The target is a putative DNA-binding protein from Nocardiaceae.

Target sequence: MEAACKPVDQQEWVRILRRVRMTPGTKYLGLMMSTYANFDGTRVFPGVKKLALVMCVSEKTVKRALRELRDAGMVERVKQGNRHNGDADEYRLTVPADLLDRPMLDPEEEHMSEGH

Starting minibinder: MTEEERLEKIWSNFRQIRELYKKLIKKEGDKKETERQIEELEREIRELDPNGSEISRELFFFVGIFYRLFVAQ

Here is the predicted structure of the unmutated complex.
């Protein structure tokens, strides 16, 4: 409702994703989805089956990770697919307004964790 | 000042900037005063890191995205 998510371009989204704390599988899904996005973060519709194939994981794993990304406000479904003709759901890359309230890796933490 | 102390001051200022941006996004408090406080904290970071290290550039990139997405709208 008022927890607005804002669209963001693909490169900015990937840099933000790097700092959000989430499970490795969910980050992997996020990175893989971003490879299908337009530069403006739109038109992400590879589908669960293709994502599972290219990520070498189960469809169940993809569905769970996708739910986490949607719940985090990092992807938004903009069009529901049609399973009868094989149309995948369509997503866009977003940033939630409450992102700064989330568990995130600060740049300081990233540097301190590297090699120490 | 040691390098560790310098970096800690930079991080401390960044954490304060992050909290001030939360106020701006939620439209809490005086916007002009909050922006002034952010500018002062950013100035202090630039004085501590005048060459613009990768750390400072990442911090300003992150802050700039949130300003564009949630404050300037």
């Amino acid at each position: 409702m008022e927890a607005a998510c804002k669209p963001v371009d693909q490169q900015e989204w990937v840099r933000i994703l790097r700092r959000v704390r989430m499970t490795p599988g969910t980050k992997y899904l996020g990175l893989m989805m971003s490879t299908y996005a337009n530069f403006d973060g739109t038109r992400v519709f590879p589908g669960v089956k293709k994502l599972a194939l290219v990520m070498c994981v189960s469809e169940k794993t993809v569905k769970r990770a996708l739910r986490e990304l949607r719940d985090a406000g990092m992807v938004e479904r903009v069009k529901q697919g049609n399973r009868h003709n094989g149309d995948a759901d369509e997503y866009r890359l977003t940033v939630p307004a409450d992102l700064l309230d989330r568990p995130m890796l600060d740049p300081e933490e990233e540097h301190m964790s590297e090699g120490h | 000042m040691t390098e560790e102390e310098r970096l800690e001051k930079i991080w401390s200022n960044f954490r304060q900037i992050r909290e001030l941006y939360k106020k701006l996004i939620k439209k809490e408090g005086d916007k002009k005063e909050t922006e002034r406080q952010i500018e002062e904290l950013e100035r202090e970071i630039r004085e501590l890191d005048p060459n613009g290290s990768e750390i400072s550039r990442e911090l300003f990139f992150f802050v700039g995205i949130f300003y564009r997405l949630f404050v300037a709208q």

Every structure and every effect on binding described here is computed rather than measured.

## Trial 1: Lys22→Glu and Ile55→Leu

The prediction is that Lys22→Glu with Ile55→Leu leaves binding about unchanged, so the starting design remains the baseline. Lys22, in binder helix 1, contacts target Leu100 and forms a salt bridge with target Asp101; glutamate loses these contacts and brings like charges together. In helix 3, Leu55 gives up isoleucine's packing against target His111. A new salt bridge from binder Glu54 to target Arg19 may compensate.

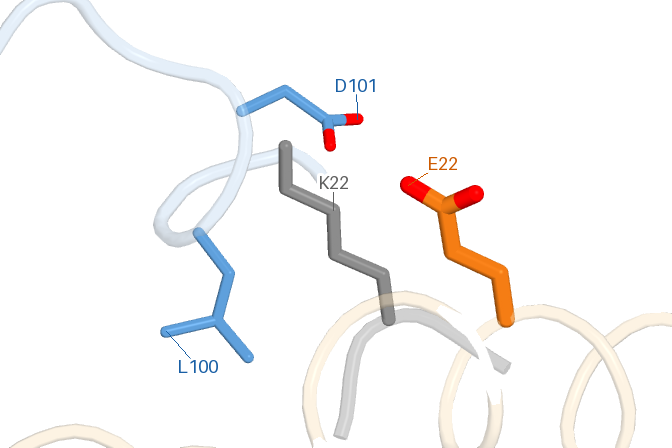
Lys22→Glu near target Leu100 and Asp101, with the old side chain gray, the new one orange and target residues blue. Here and below, any dashes link polar atoms that lie close in one sampled model; only those that persist from model to model count as bonds in the text.

## Trial 2: Glu58→Gln and Phe62→Asn

Between the baseline and the variant carrying Glu58→Gln and Phe62→Asn, the better predicted binder is the baseline. In helix 3, Glu58 pairs with target Arg15, Arg18 and Arg19, while Phe62 lies against target Arg19, Leu100 and Met104. The variant cannot be placed reliably, and either the lost charge or the lost hydrophobic surface could be responsible.

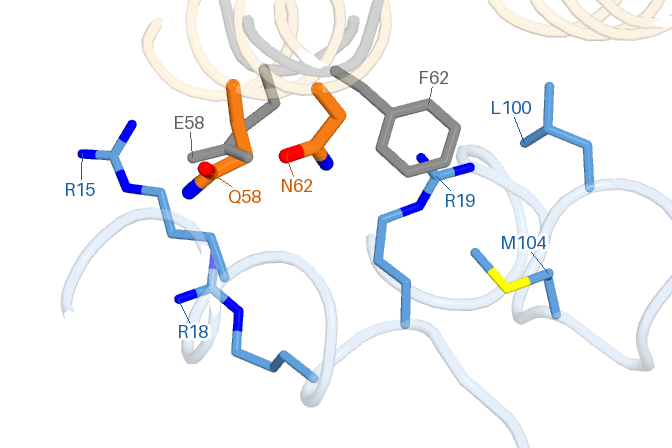
Glu58→Gln and Phe62→Asn near target Arg15, Arg18, Arg19, Leu100 and Met104.

## Trial 3: Trp11→Tyr

Predicted binding under Trp11→Tyr is preserved. The tryptophan, in helix 1, covers target Pro107, Glu108 and His111, whereas tyrosine only grazes Glu108. The larger ring apparently adds little.

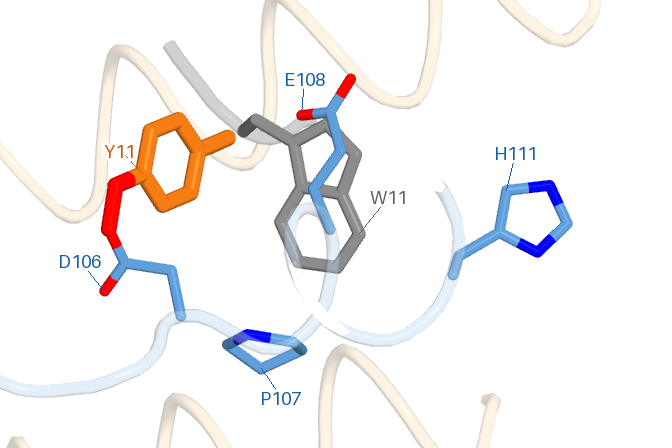
Trp11→Tyr near target Pro107, Glu108 and His111.

## Trial 4: Glu58→Trp

According to the structural model, Glu58→Trp leaves binding essentially unaffected. Salt bridges to the target's arginine cluster give way to packing against its Arg19 and Pro107. Nonpolar contact may make up for the charge pairing, or the bridges may be worth little.

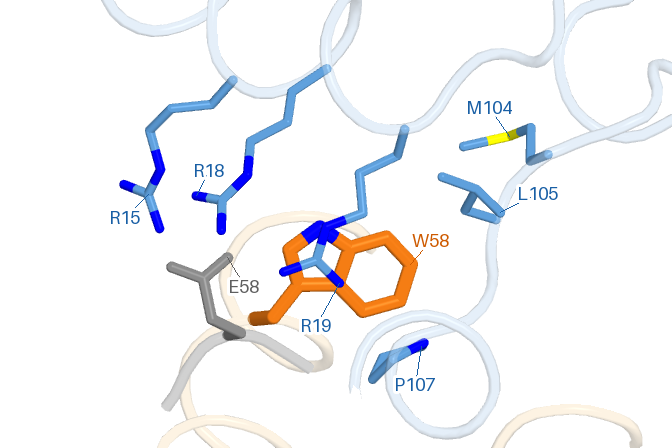
Glu58→Trp near target Arg15, Arg18, Arg19 and Pro107.

## Trial 5: Phe70→Met

In predicted binding, the Phe70→Met variant is about unchanged. Phe70, late in helix 3, rests on target Lys6, Val95, Pro96 and Ala97, while methionine finds no lasting partner. Binder Ala72 now meets target Lys6, perhaps offsetting part of the loss.

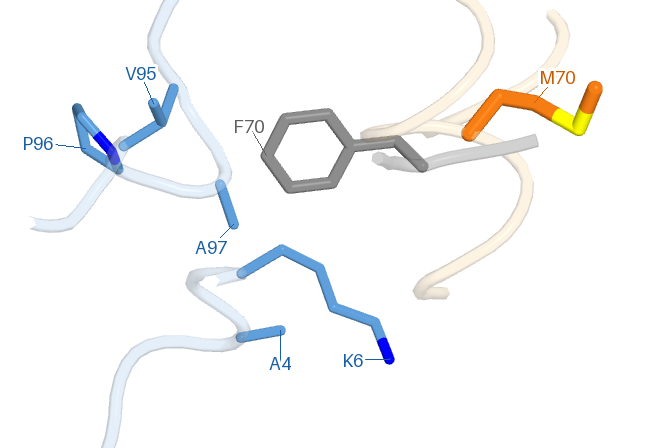
Phe70→Met near target Lys6, Val95, Pro96 and Ala97.

## Trial 6: Glu58→Leu

Glu58→Leu is expected to leave binding much as it is. Leucine trades the salt bridges for packing on target Arg19, and the binder shifts, bringing its Tyr21 against target Leu100. The charge at 58 again looks dispensable, which casts suspicion on Phe62→Asn in trial 2.

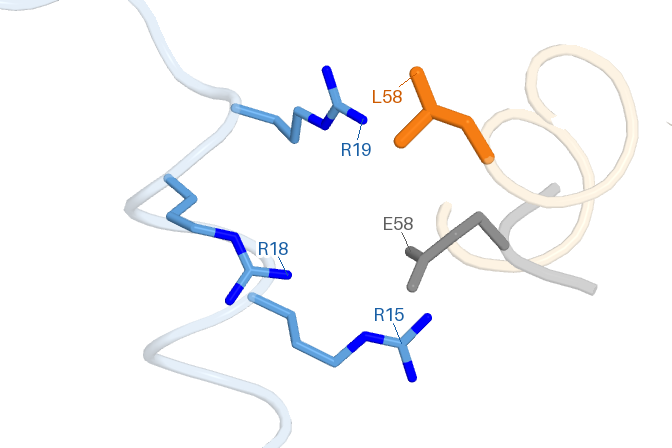
Glu58→Leu near target Arg15, Arg18 and Arg19.

## Trial 7: Lys22→Glu

Of the baseline and the variant with Lys22→Glu alone, neither is predicted to bind better. Glutamate again faces the like charge of target Asp101. The binder shifts, and its Arg18 gains a hydrogen bond to the backbone of target Leu100, which may cushion the loss of lysine's contacts.

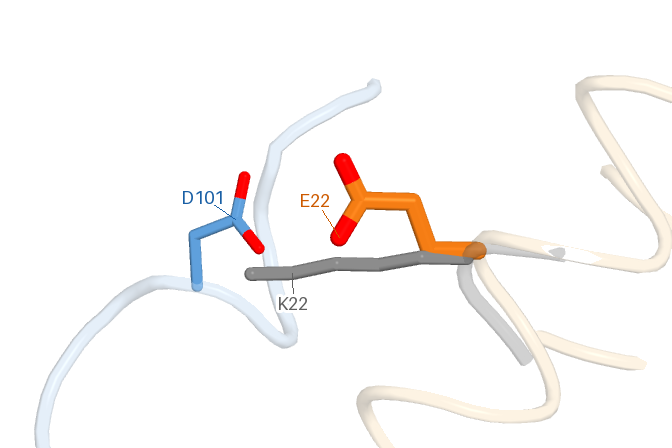
Lys22→Glu near target Asp101, with the old binder overlaid on the new pose.

## Trial 8: Trp11→Lys

Computed binding under Trp11→Lys is maintained. Lysine keeps the packing against target Glu108 but loses target Pro107 and His111, while binder Glu58 picks up contact with that proline. Position 11 does not seem to need an aromatic ring.

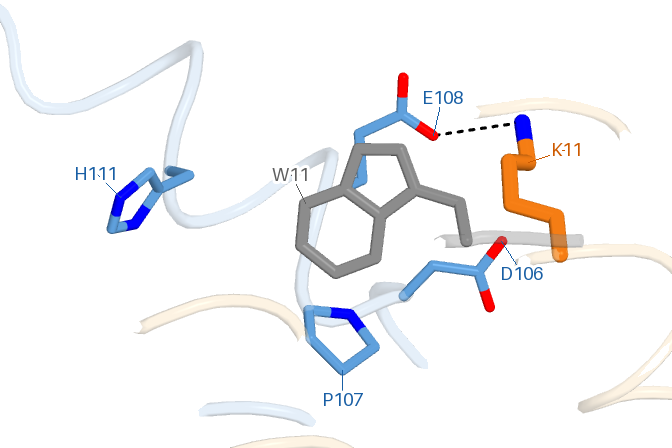
Trp11→Lys near target Pro107, Glu108 and His111.

## Trial 9: Ser56→Asn and Phe61→Met

In the model, Ser56→Asn with Phe61→Met increases binding, and this helix 3 pair enters the baseline. Neither residue at 56 steadily touches the target. Met61 keeps phenylalanine's contact with target Arg15 but not Glu12, and binder Glu58 loses its bridge to target Arg19. These contacts do not explain the gain, and neither substitution can be credited alone.

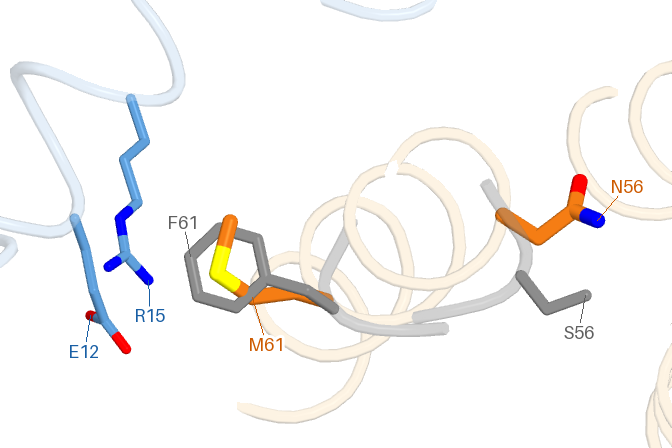
Phe61→Met and Ser56→Asn, with target Glu12 and Arg15.

## Trial 10: Arg18→His

For the Arg18→His variant, predicted binding is impaired. In the current baseline, binder Arg18 extends from helix 1 to pack on target Leu100 and hydrogen-bond to the backbone of target Leu100 and Arg102. Histidine merely brushes that leucine and is probably too short to make the same bonds.

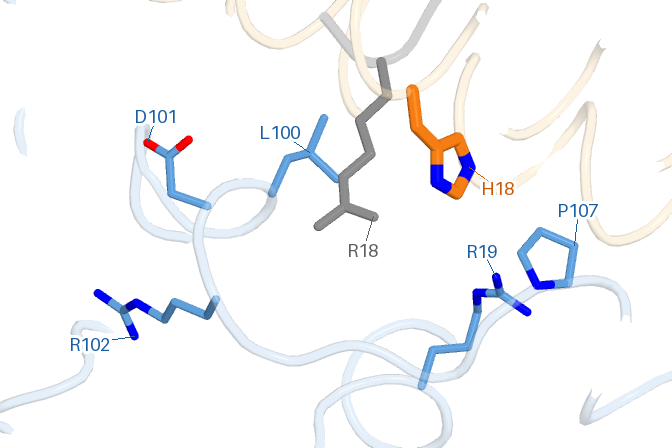
Arg18→His near target Leu100, Asp101 and Arg102.

## Trial 11: Arg18→Gly

The prediction is that Arg18→Gly weakens binding greatly. Glycine has no side chain to reach target Leu100 or Arg102, and no dependable bound arrangement emerges. Its flexibility may also destabilize helix 1.

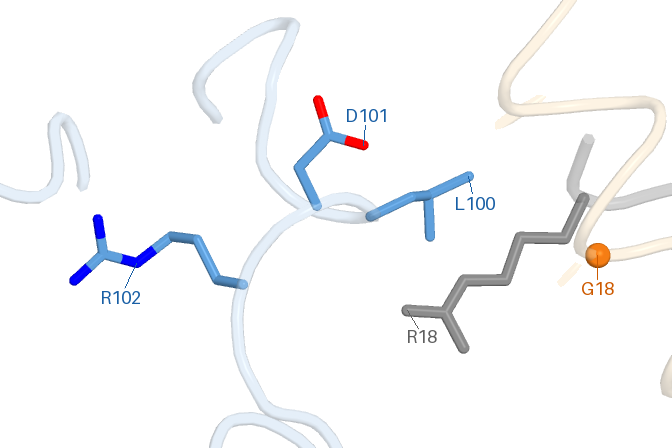
Arg18→Gly near target Leu100, Asp101 and Arg102.

## Trial 12: Arg18→Glu

Between the baseline and the Arg18→Glu variant, the better predicted binder is the variant, which becomes the baseline. Glutamate exchanges the backbone hydrogen bonds for a salt bridge with target Arg19 and packing on target Pro107. Binder Phe14 and Arg15 also settle against that proline. Unlike histidine or glycine, glutamate finds replacement partners, which plausibly explains the difference.

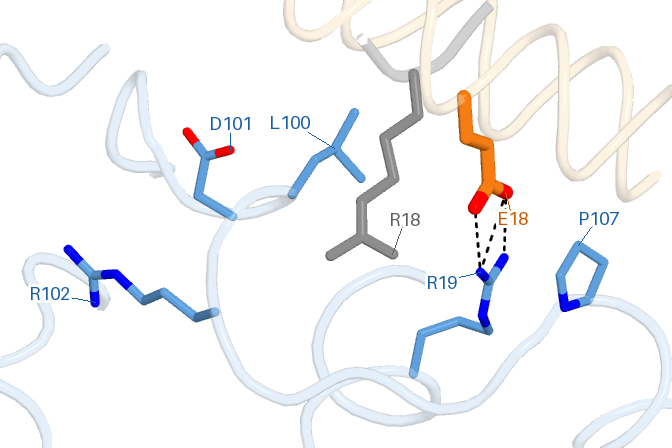
Arg18→Glu near target Arg19, Leu100, Arg102 and Pro107.

## Trial 13: Trp11→Tyr

On this baseline, modelled binding under Trp11→Tyr is preserved. Both rings lie against target Pro107 and Glu108, so they appear interchangeable. Tryptophan stays.

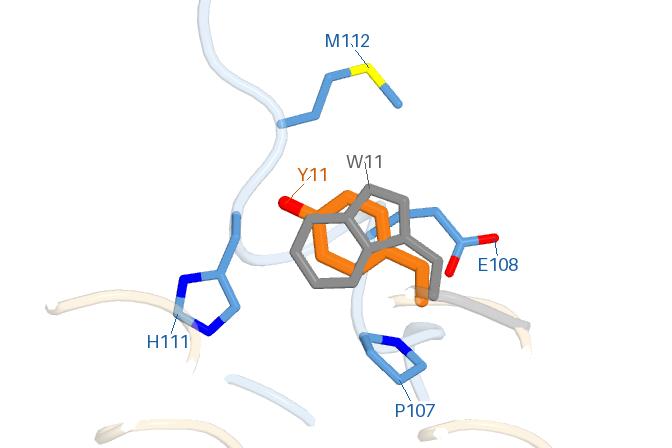
Trp11→Tyr near target Pro107, Glu108, His111 and Met112.

## Trial 14: Ile65→Tyr

According to the model, Ile65→Tyr sharply decreases binding. Ile65, in helix 3, fits against Glu12 and Ile16 on a target helix. Tyrosine reaches target Val8 and the Asp9 backbone but leaves Ile16, and binder Arg68 loses its salt bridge with target Glu12. The ring is probably too bulky for this site, disturbing its neighbors despite adding a hydrogen bond.

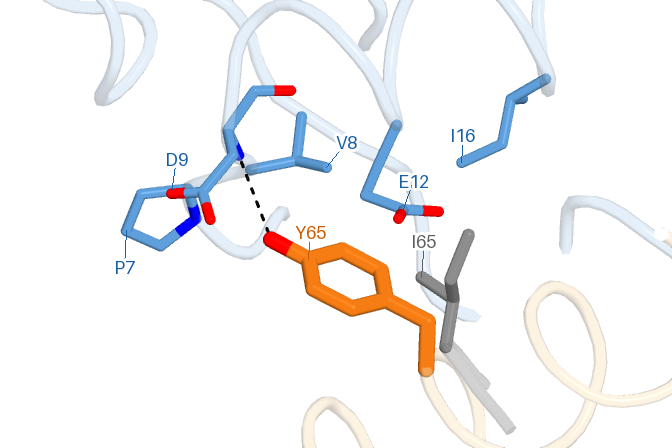
Ile65→Tyr near target Val8, Asp9, Glu12 and Ile16.

## Trial 15: Val63→Tyr and Phe66→Leu

In predicted binding, the variant with Val63→Tyr and Phe66→Leu is improved, and both helix 3 substitutions are carried forward. Tyr63 lightly touches target Arg19 and Pro107, where valine has no steady contact. Leu66 retains phenylalanine's packing on target Leu99 and Leu100 but releases Ile16 and Val95. Redistributing bulk may seat the helix better, though the separate contributions are unknown.

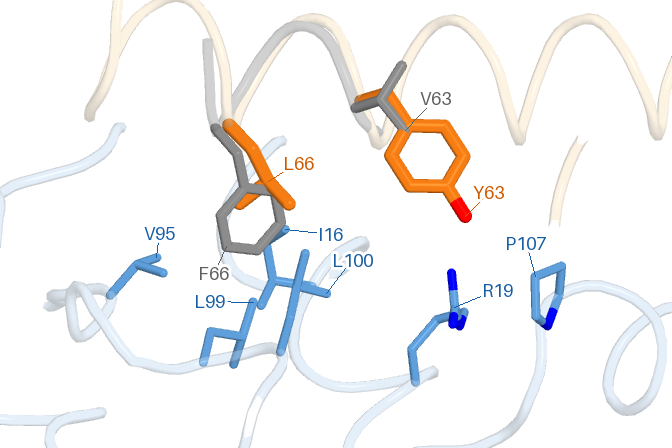
Val63→Tyr and Phe66→Leu near target Arg19, Leu99, Leu100 and Pro107.

## Trial 16: Phe62→Leu

Phe62→Leu is expected to strengthen binding, and it joins the baseline. Phenylalanine presses on target Ile16, Arg19, Leu99 and Leu100, whereas leucine only skims this largely hydrophobic patch. Binder Tyr63 now packs on target Leu100 and binder Lys22 regains its bridge to target Asp101, although binder Glu18 loses its bridge to target Arg19. A smaller side chain that stays nonpolar, unlike the earlier asparagine, may let its neighbors fit better.

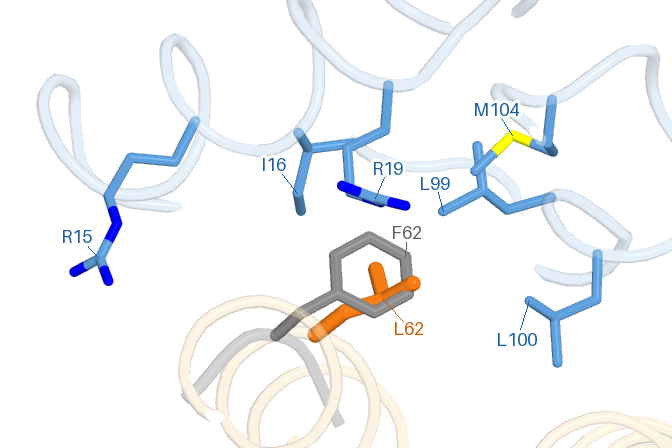
Phe62→Leu near target Ile16, Arg19, Leu99, Leu100 and Met104.

## Trial 17: Trp11→Phe and Asn56→Asp

Of the baseline and the variant with Trp11→Phe and Asn56→Asp, neither is clearly the better predicted binder, so the baseline stands. Phe11 keeps tryptophan's contacts with target Glu108 and His111 and adds Pro107. Position 56 still has no steady partner, which may be why it tolerates a charge.

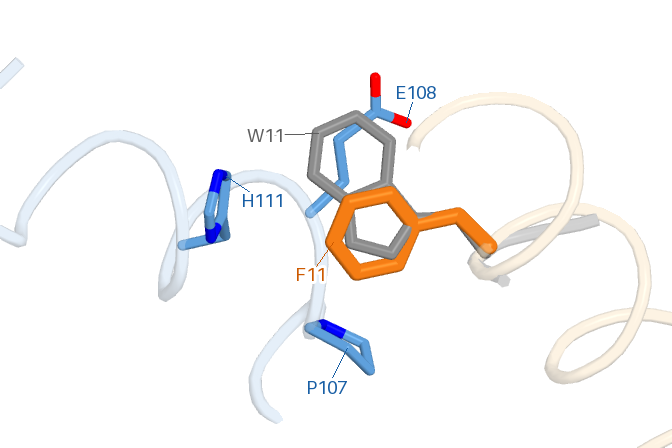
Trp11→Phe near target Pro107, Glu108 and His111.

## Trial 18: Leu59→Tyr and Arg68→Val

Predicted binding under Leu59→Tyr with Arg68→Val, both in helix 3, is severely impaired. Tyr59 keeps leucine's packing on target Arg19 and Pro107 and adds hydrogen bonds to target Glu110 and the backbone of Leu105 and Asp106. Val68 loses arginine's salt bridge with target Glu12. Either that loss or the cost of accommodating tyrosine could outweigh the new bonds.

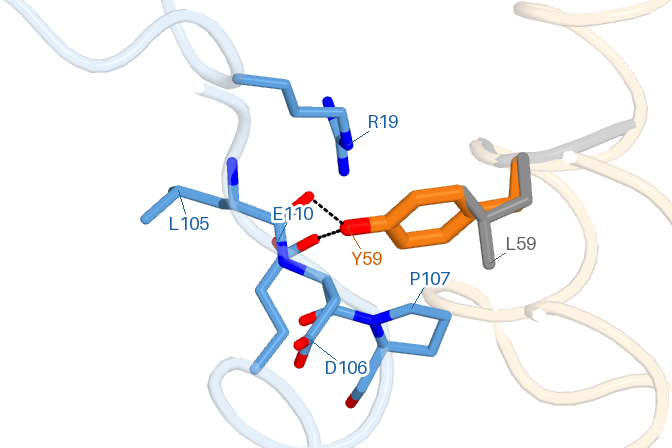
Leu59→Tyr near target Arg19, Leu105, Asp106, Pro107 and Glu110.

## Trial 19: Arg15→Ala and Ile65→Asn

In the model, Arg15→Ala with Ile65→Asn greatly decreases binding. Alanine removes the salt bridge from binder helix 1 to target Glu108. Asn65 hydrogen-bonds to target Glu12 but, like tyrosine before it, loses target Ile16. That echo suggests hydrophobic packing at 65 matters, though the missing bridge may also contribute.

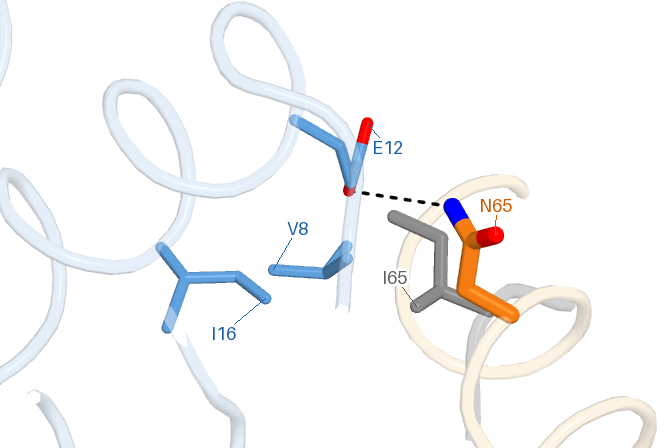
Ile65→Asn near target Val8, Glu12 and Ile16.

## What the target wants

The best design comes from trial 16 and is predicted to bind far better than the start. It carries Arg18→Glu, Ser56→Asn, Phe61→Met, Phe62→Leu, Val63→Tyr and Phe66→Leu.

Final sequence: MTEEERLEKIWSNFRQIEELYKKLIKKEGDKKETERQIEELEREIRELDPNGSEINRELFMLYGILYRLFVAQ

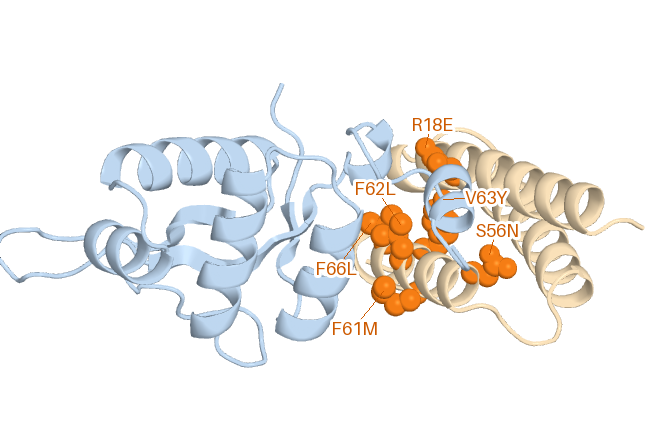
The final complex, with the target pale blue, the binder pale orange and side chains that differ from the start as orange spheres.

The predictions favor moderately sized hydrophobic side chains along binder helix 3: Ile65 against target Ile16, and Leu62 and Leu66 beside target Leu99 and Leu100. Binder Met61 and Tyr63 extend this face, although they, like Leu66 and Asn56, arrive only in paired substitutions. At binder position 18, glutamate is preferred, followed by arginine.

Around this core, the favored design pairs binder Arg15 with target Glu108 and binder Arg68 with target Glu12, and keeps binder Leu59 against target Arg19 and Pro107. All are prudent to retain, though none is tested alone. Binder positions 11, 22, 55, 58 and 70 touch the target but tolerate the replacements tried.

The predictions disfavor histidine or glycine at 18 and tyrosine at 65, and, on paired evidence, asparagine at 62 or 65. Against this target, a well-fitting nonpolar side chain appears to be worth more than added bulk or an extra hydrogen bond.